# Editing a nanobody against an archaeal ASCH domain protein

The target was an ASCH domain-containing protein from Candidatus Pacearchaeota. The site examined consisted of several strands and their neighbouring loops.

Target sequence: MKIKSSKPIGKIVKGDKMKVNGKELVVDAHYVFEDYKTTKEMLIELYDPKAKEDAGDFQLRYFDDQVEDTIKFYELKVIVYEDVEIKSLEW

Starting binder, a 117-residue nanobody: QWQLVESGGGLVQAGGSLRLSCTASGFAVEDYWIGWYRQTAGNEREWVAFILRRGRIRYADSVKGRFTISRDNAKNTVYLQMNSLKPEDTAVYYCAALLNFLQLDSWGQGTPVTVSS

Modelled complex:
Amino acid sequence: MKIKSSKPIGKIVKGDKMKVNGKELVVDAHYVFEDYKTTKEMLIELYDPKAKEDAGDFQLRYFDDQVEDTIKFYELKVIVYEDVEIKSLEW
Amino acid sequence: QWQLVESGGGLVQAGGSLRLSCTASGFAVEDYWIGWYRQTAGNEREWVAFILRRGRIRYADSVKGRFTISRDNAKNTVYLQMNSLKPEDTAVYYCAALLNFLQLDSWGQGTPVTVSS
């Protein structure tokens, strides 16, 4: 997995751009999904502004104490999020 | 407090139409995935249609082309226009609000729909 970042992932906000596997996505939300004592699971909602009505919705999820080791990418298939392997990630 | 109130259910003949409404209070419908599930006797609830935070729409295959979901943010209401109704559409219809489909934040009480043959 190749990662290139312009700022800490925790500073990503709505309207920012992220590129995942070469696809440029727009951040729709970034929030705490689950708070554990020693770490937080964070969730970034992403969309492809060029996608058709029934496609182009994604999520990134990560634990904020081990971002590179825990970050996962999901694509919304109908109403179920499914894992997608991250090959490259840029913001 | 967050609430969802469904209305518009009833008895209709096959081929007919109904419009269901789901009015939210305590939160803005545009901030959530809002949609409809239905439940027939003896079965699990099945999803029907959802409108996403940005107005993107998803339909179950069994209702595509017959049902239309829409949202009126000014009235904080989501609608389900059900056309070409079939007896198989008979169910209790529930409105639901989800933050990201992984977390269920609220359900309505349900509105029954009966489609007679």

All structures and effects on binding described here were computed, and none was measured. Numbering runs sequentially along each chain and follows no antibody scheme. Every edit was made in the binder's recognition loops, CDR1 to CDR3, and judged against the template, the best design up to that point.

## Trial 1: arginine 54 to isoleucine, isoleucine 57 to valine, arginine 58 to glutamate

With these edits made, the binder was predicted to bind worse. They removed two positive charges from CDR2 and added a negative one. Neither the starting design nor the variant could be placed reliably on the target, so no contact explained the loss.

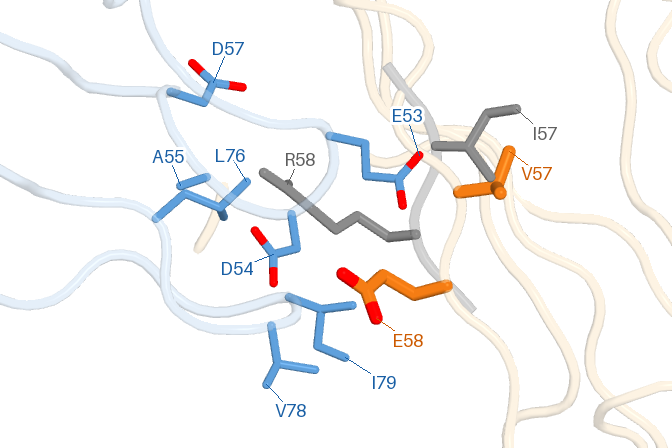
Arginine 58 to glutamate and isoleucine 57 to valine, with old side chains in gray, new ones in orange and target residues, including Glu53, Asp54 and Asp57, in blue. Throughout, dashed lines are the polar contacts of just the one model drawn; the description keeps to bonds found in a majority of the models.

## Trial 2: leucine 52 to lysine, arginine 54 to lysine

The outcome of the two lysines was a predicted loss of binding. The pose remained uncertain, but the result suggested that extra positive charge in CDR2 was not sufficient by itself.

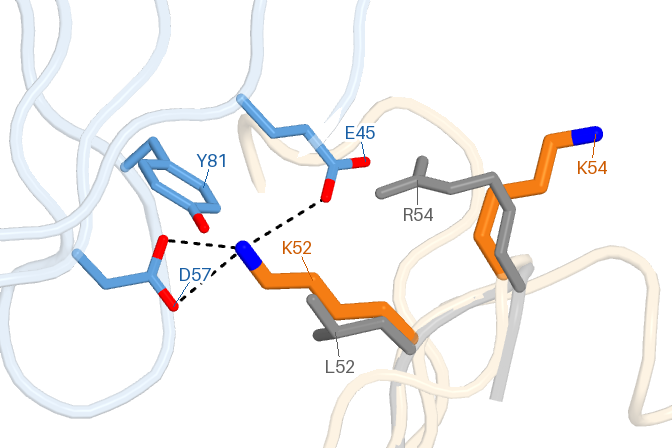
Lysines at binder positions 52 and 54 with target Glu45, Asp57 and Tyr81, the old binder overlaid on the new pose.

## Trial 3: glutamine 103 to leucine, aspartate 105 to isoleucine

Under these edits, computed affinity held steady. Replacing two polar CDR3 side chains with hydrophobic ones did not settle the binder's position, and the template was kept.

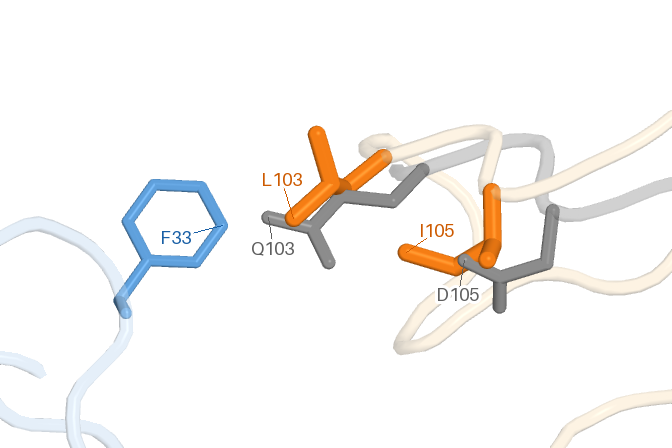
Glutamine 103 to leucine and aspartate 105 to isoleucine, with target Phe33.

## Trial 4: arginine 53 to serine, arginine 56 to lysine, isoleucine 57 to valine

When these edits were introduced into the template, predicted binding weakened. Serine is uncharged, and lysine offers fewer hydrogen-bond donors than arginine, but without a dependable pose the cause stayed open.

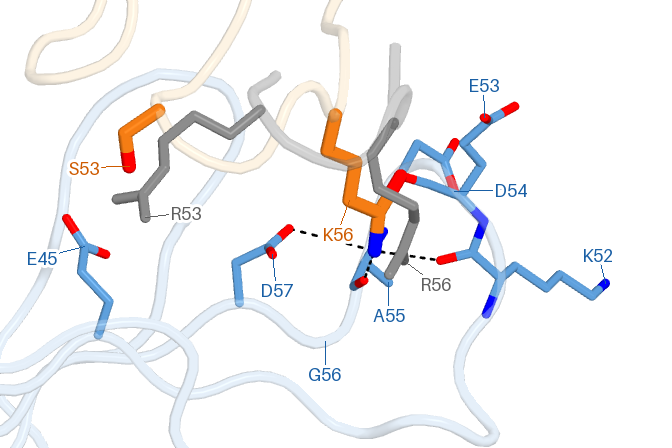
Arginine 56 to lysine and arginine 53 to serine, with target Glu45, Glu53 and Asp57.

## Trial 5: arginine 54 to leucine, arginine 58 to methionine, asparagine 100 to valine

For this variant, the modelled interface bound worse. Three hydrogen-bonding side chains became hydrophobic, and no well-defined binding mode emerged.

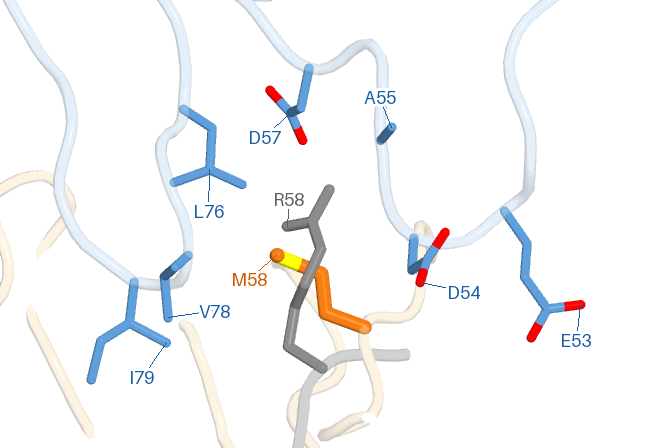
Arginine 58 to methionine, with target Glu53, Asp57, Val78 and Ile79.

## Trial 6: tryptophan 33 to methionine, arginine 54 to valine, arginine 56 to tryptophan

With these replacements, the binder was expected to bind less well. CDR1 lost a large ring while CDR2 gained one and shed two charges. The placement was too uncertain to interpret.

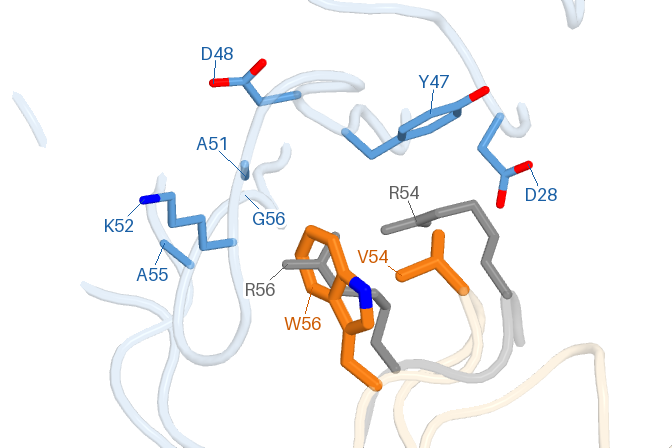
Arginine 56 to tryptophan and arginine 54 to valine, with target Asp28, Tyr47 and Lys52.

## Trial 7: arginine 54 to tryptophan, arginine 56 to tyrosine, arginine 58 to histidine

The result was a loss of computed binding, again without a reliable pose. Taken together, aromatic rings appeared to be poor substitutes for these CDR2 arginines.

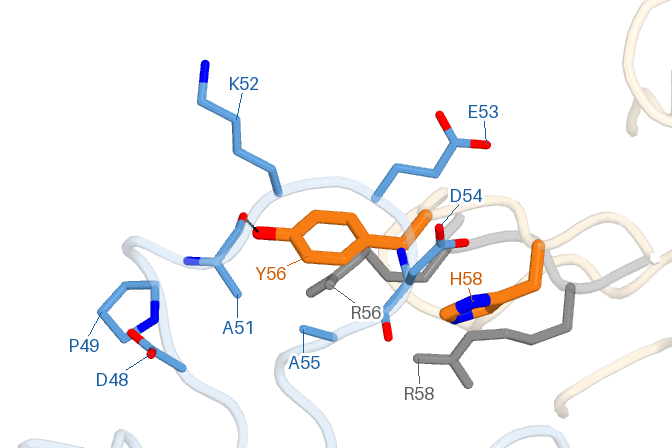
Arginine 56 to tyrosine and arginine 58 to histidine, with target Lys52, Glu53 and Asp54.

## Trial 8: arginine 53 to glycine, arginine 54 to glutamate

Under this pair of edits, predicted affinity went down. A less positive CDR2 may have been less suited to an acidic target, although no trustworthy contacts were available to confirm this. The starting design was still the template.

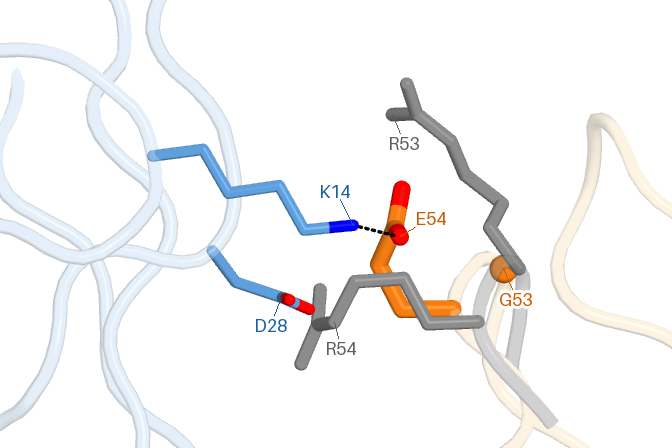
Arginine 54 to glutamate and arginine 53 to glycine with target Lys14 and Asp28, the old binder overlaid on the new pose.

## Trial 9: isoleucine 34 to methionine, isoleucine 57 to threonine

When these edits entered the template, predicted binding improved. The binder now adopted a well-defined pose, in which its Thr57 hydrogen-bonded to target Glu53. Threonine keeps the branched shape of isoleucine but carries a hydroxyl, a suitable partner for a carboxylate. Binder Met34 made no consistent target contact, though an indirect contribution could not be excluded. Both edits were carried forward.

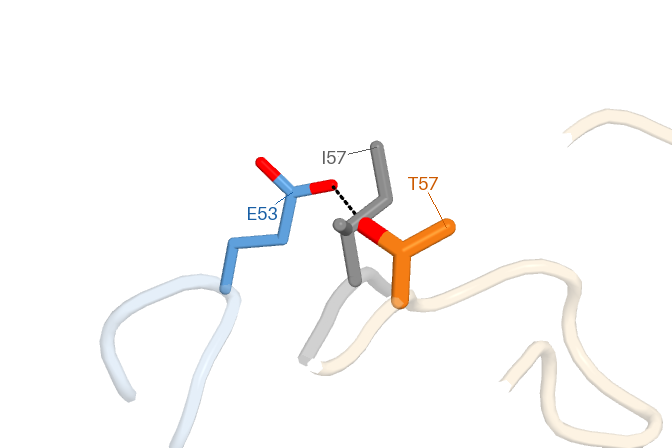
Isoleucine 57 to threonine, with target Glu53.

## Trial 10: asparagine 100 to lysine, phenylalanine 101 to valine

For this variant, the interface was predicted to bind worse. In the template, binder Asn100 rested against target Phe33, and binder Phe101 against target Tyr81. The variant had no reliable pose. A new charge and a smaller hydrophobic side chain probably matched this aromatic patch less well.

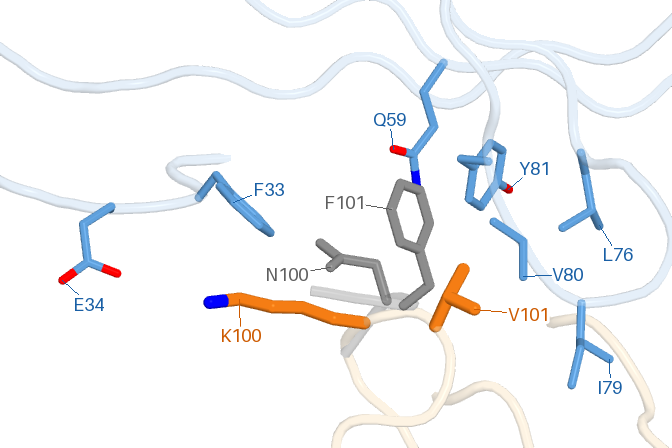
Phenylalanine 101 to valine and asparagine 100 to lysine, with target Phe33, Leu76 and Tyr81.

## Trial 11: arginine 54 to asparagine, threonine 57 to valine, glutamine 103 to tyrosine

With these edits made, the binder was predicted to bind about equally well. Binder Arg54 had lain against target Asp28 and Tyr47, whereas Asn54 hydrogen-bonded to target Asp57. Binder Val57 touched target Glu53 without threonine's hydrogen bond, and Tyr103 lost glutamine's contact with target Phe33. Binder Arg58 shifted from target Val78 to Leu76 and released the Glu53 backbone. The new contacts may have offset the losses, and the template was unchanged.

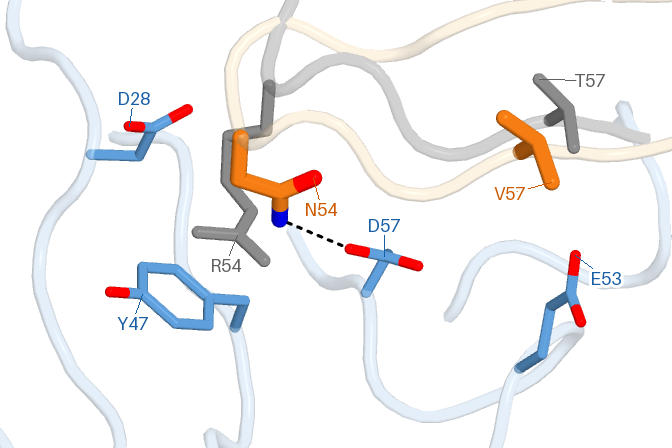
Arginine 54 to asparagine and threonine 57 to valine, with target Asp28, Tyr47, Glu53 and Asp57.

## Trial 12: leucine 52 to valine, asparagine 100 to leucine, leucine 102 to threonine

The outcome was a large predicted loss of binding. Binder Leu52 had contacted target Asp57, Asn100 had met target Phe33, and Leu102 had only grazed target Arg61. The variant could no longer be positioned with confidence, and those modest contacts did not explain so large a drop.

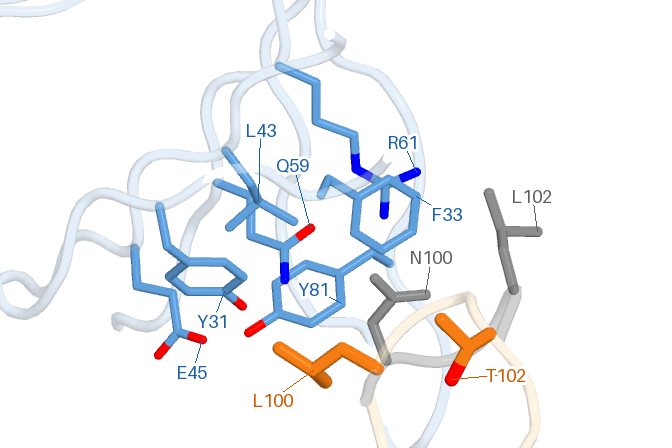
Asparagine 100 to leucine and leucine 102 to threonine, with target Tyr31, Phe33 and Arg61.

## Trial 13: leucine 52 to arginine, arginine 56 to asparagine, threonine 57 to lysine

Under these edits, modelled affinity stayed about level. Where leucine had simply touched target Asp57, binder Arg52 formed salt bridges with target Glu45 and Asp57. Binder Asn56 gave up arginine's hydrogen bonds to the target backbone at Ala51, Lys52 and Ala55, bonding instead to the Glu53 backbone and to Asp57. Binder Lys57 held target Glu53 through its own backbone. Gains and losses apparently cancelled, and the edits were not retained.

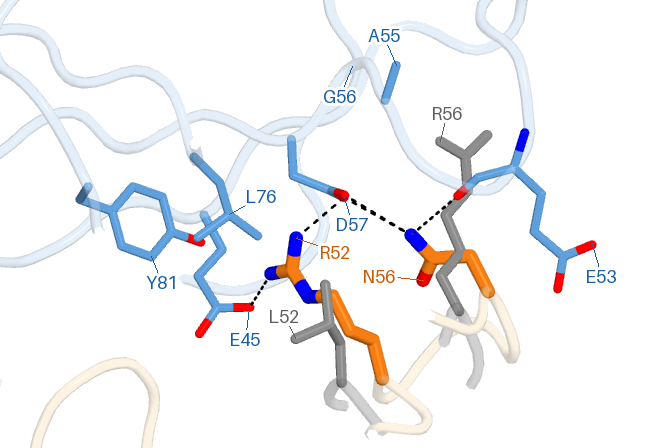
Arginine 56 to asparagine and leucine 52 to arginine, with target Glu45, Glu53 and Asp57.

## Trial 14: tryptophan 33 to tyrosine, leucine 99 to arginine, leucine 102 to glycine

When these edits were introduced, predicted binding improved greatly. Binder Trp33 had leaned on target Leu76 and Tyr81. Tyrosine kept the Tyr81 contact and added hydrogen bonds to target Glu45, Gln59 and Tyr81, as suits a hydroxyl-bearing ring on a partly polar surface.

Binder Leu99 had scarcely reached target Tyr31, but the longer, charged Arg99 lay against target Phe33, bonded to its backbone and formed a salt bridge with target Glu34. Binder Gly102 gave up only a marginal contact with target Arg61. Elsewhere, binder Arg56 gained a salt bridge with target Glu53. The contacts pointed to Tyr33 and Arg99, although no edit was tested alone. All three were carried forward.

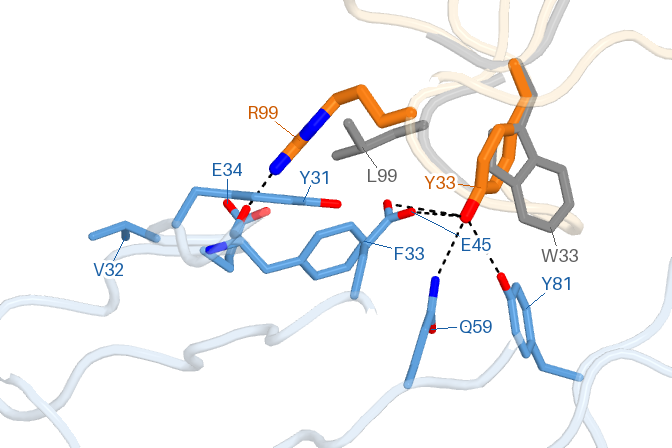
Tryptophan 33 to tyrosine and leucine 99 to arginine, with target Phe33, Glu34, Glu45, Gln59 and Tyr81.

## Trial 15: arginine 54 to valine, arginine 99 to alanine

For this variant, the computed interface bound worse. Binder Val54 still touched target Asp28 but lost the contact with Tyr47 and the salt bridge with Asp57. Binder Ala99 kept none of arginine's interactions with target Phe33 and Glu34. New salt bridges from binder Arg56 and Lys64 to target Asp57 and Asp54, respectively, evidently did not compensate.

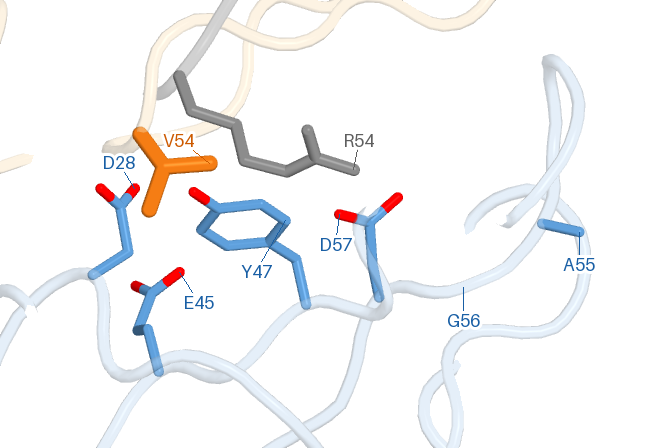
Arginine 54 to valine, with target Asp28, Tyr47 and Asp57.

## Trial 16: tyrosine 33 to proline, arginine 56 to glutamine, arginine 58 to asparagine

With these edits made, the binder was predicted to bind far worse. The template's Tyr33 had supplied hydrogen bonds, its Arg56 had paired with target Glu53, and its Arg58 had paired with target Asp57 while bonding to the backbone of Glu53 and Val78. Proline lacks the hydroxyl and neutral amides cannot form salt bridges, which may explain why the variant had no dependable pose.

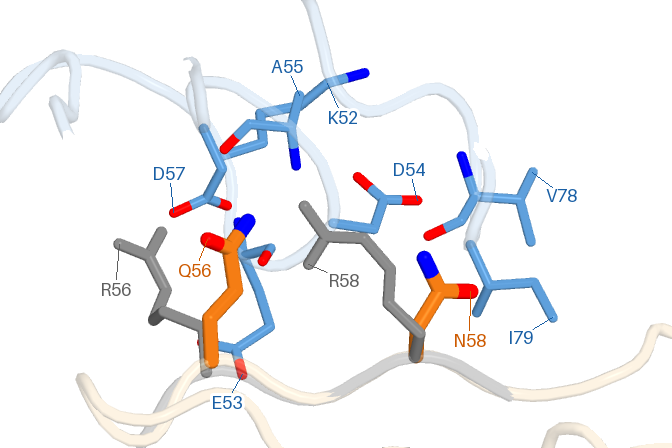
Arginine 58 to asparagine and arginine 56 to glutamine, overlaid on the template's pose, with target Glu53, Asp57 and Val78.

## Trial 17: glycine 102 to leucine, aspartate 105 to leucine

The outcome of the two leucines was a large predicted gain in binding. Glycine had made no lasting contact, whereas the restored binder Leu102 nestled against target Phe33 and Tyr81. Leucine here had hardly touched the target earlier, so its role seemed to depend on the surrounding residues.

Binder position 105 made no consistent contact before or after, but removing its negative charge may have helped against an acidic target. Binder Arg53 gained a salt bridge with target Asp28, and binder Arg99 and Asn100 engaged target Tyr31, while binder Tyr33 let go of target Gln59 and Tyr81. The two edits could not be separated, and both were carried forward.

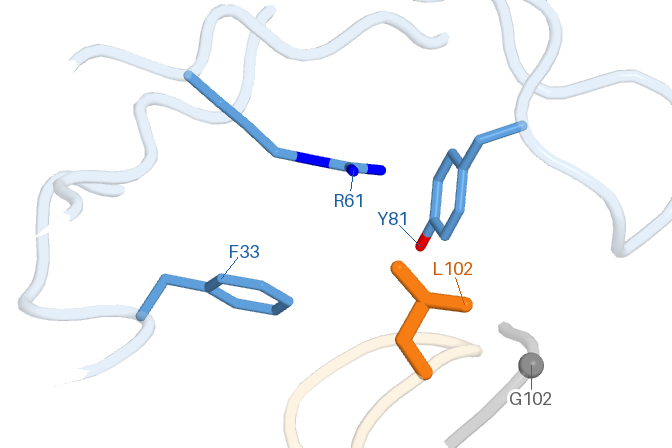
Glycine 102 to leucine, with target Phe33, Arg61 and Tyr81.

## Trial 18: arginine 53 to glycine, arginine 56 to lysine

Under these edits, predicted affinity fell sharply. Binder Gly53 lost the salt bridges with target Asp28 and Glu45, although binder Arg54 took over the first. Binder Arg56 had bonded to the target backbone at Ala51, Lys52 and Glu53 and formed a salt bridge with Glu53. Lysine turned instead to the target's Ala55 backbone and Asp57. Either edit could have contributed.

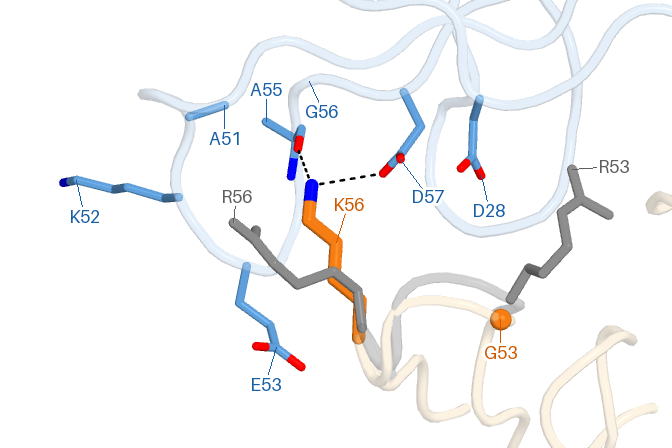
Arginine 56 to lysine and arginine 53 to glycine, with target Asp28, Glu53 and Asp57.

## Trial 19: arginine 56 to lysine, asparagine 100 to alanine

When this pair was introduced, modelled binding was greatly weakened. Binder Lys56 bonded to the target backbone at Lys52 and Ala55 and again switched its salt bridge from Glu53 to Asp57. Binder Ala100 traded a hydrogen bond to target Tyr31 for nonpolar contact with Phe33 and Leu43. Binder Thr57 also lost its bonds to target Glu53, and binder Arg53 its bridge to target Asp28.

Every variant with Lys56 fared worse, suggesting that lysine's single amine could not replace arginine's broad guanidinium group, though that edit was never isolated.

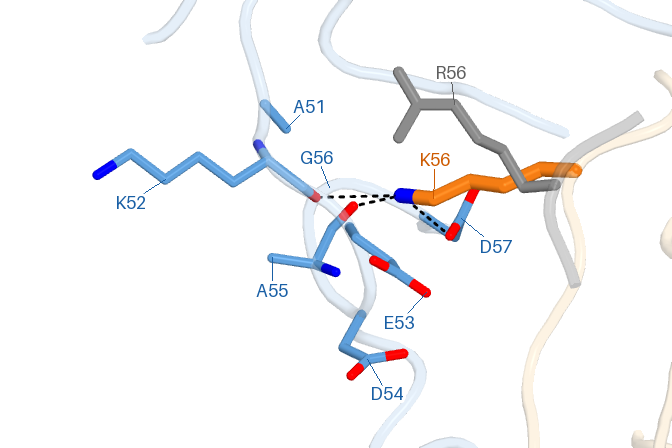
Arginine 56 to lysine, with target residues Ala51 through Asp57.

## The resulting design

The best design came from trial 17 and was predicted to bind far better than the start, with a confidently modelled interface. It differed from the starting binder by Tyr33, Met34, Thr57, Arg99 and Leu105.

Final sequence: QWQLVESGGGLVQAGGSLRLSCTASGFAVEDYYMGWYRQTAGNEREWVAFILRRGRTRYADSVKGRFTISRDNAKNTVYLQMNSLKPEDTAVYYCAALRNFLQLLSWGQGTPVTVSS

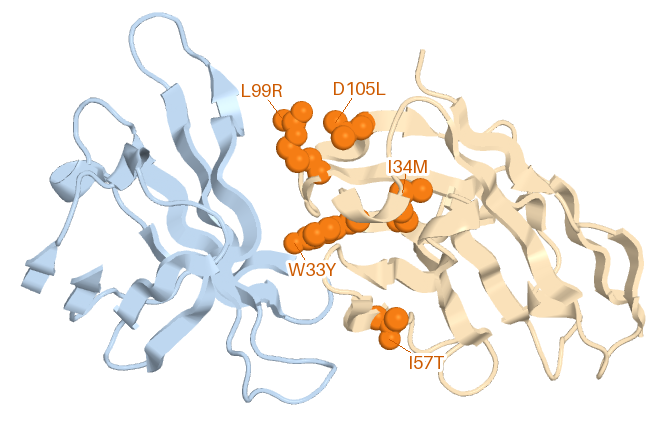
The whole final complex, with the target in pale blue, the binder in pale orange and side chains that differ from the start as orange spheres.

## What the predictions favored

On the acidic part of the site, the predictions favored an arginine-rich CDR2. Binder Arg53 paired with target Asp28 and Glu45, binder Arg54 and Arg58 with target Asp57, and binder Arg56 with target Glu53. The binder's Arg56 and Arg58 also bonded to target loop backbone, while its small, polar Thr57 secured target Glu53.

On the aromatic and hydrophobic part, they favored nonpolar side chains bordered by hydrogen-bonding ones. Binder Phe101 covered target Leu76, Ile79 and Tyr81, binder Leu102 met target Phe33 and Tyr81, and the binder's framework Trp47 lay against target Val78 and Ile79. Binder Tyr33, Asn100 and Gln103 bonded to target Glu45, Tyr31 and the Phe33 backbone, respectively, and binder Arg99 rested on target Tyr31.

Because edits always came in groups, these preferences remained inferences. The predictions disfavored combinations that put hydrophobic or acidic residues in place of the CDR2 arginines, placed lysine at binder position 56, or replaced binder Asn100. Loss of a CDR2 arginine was tolerated only where asparagine took its place and hydrogen-bonded to target Asp57.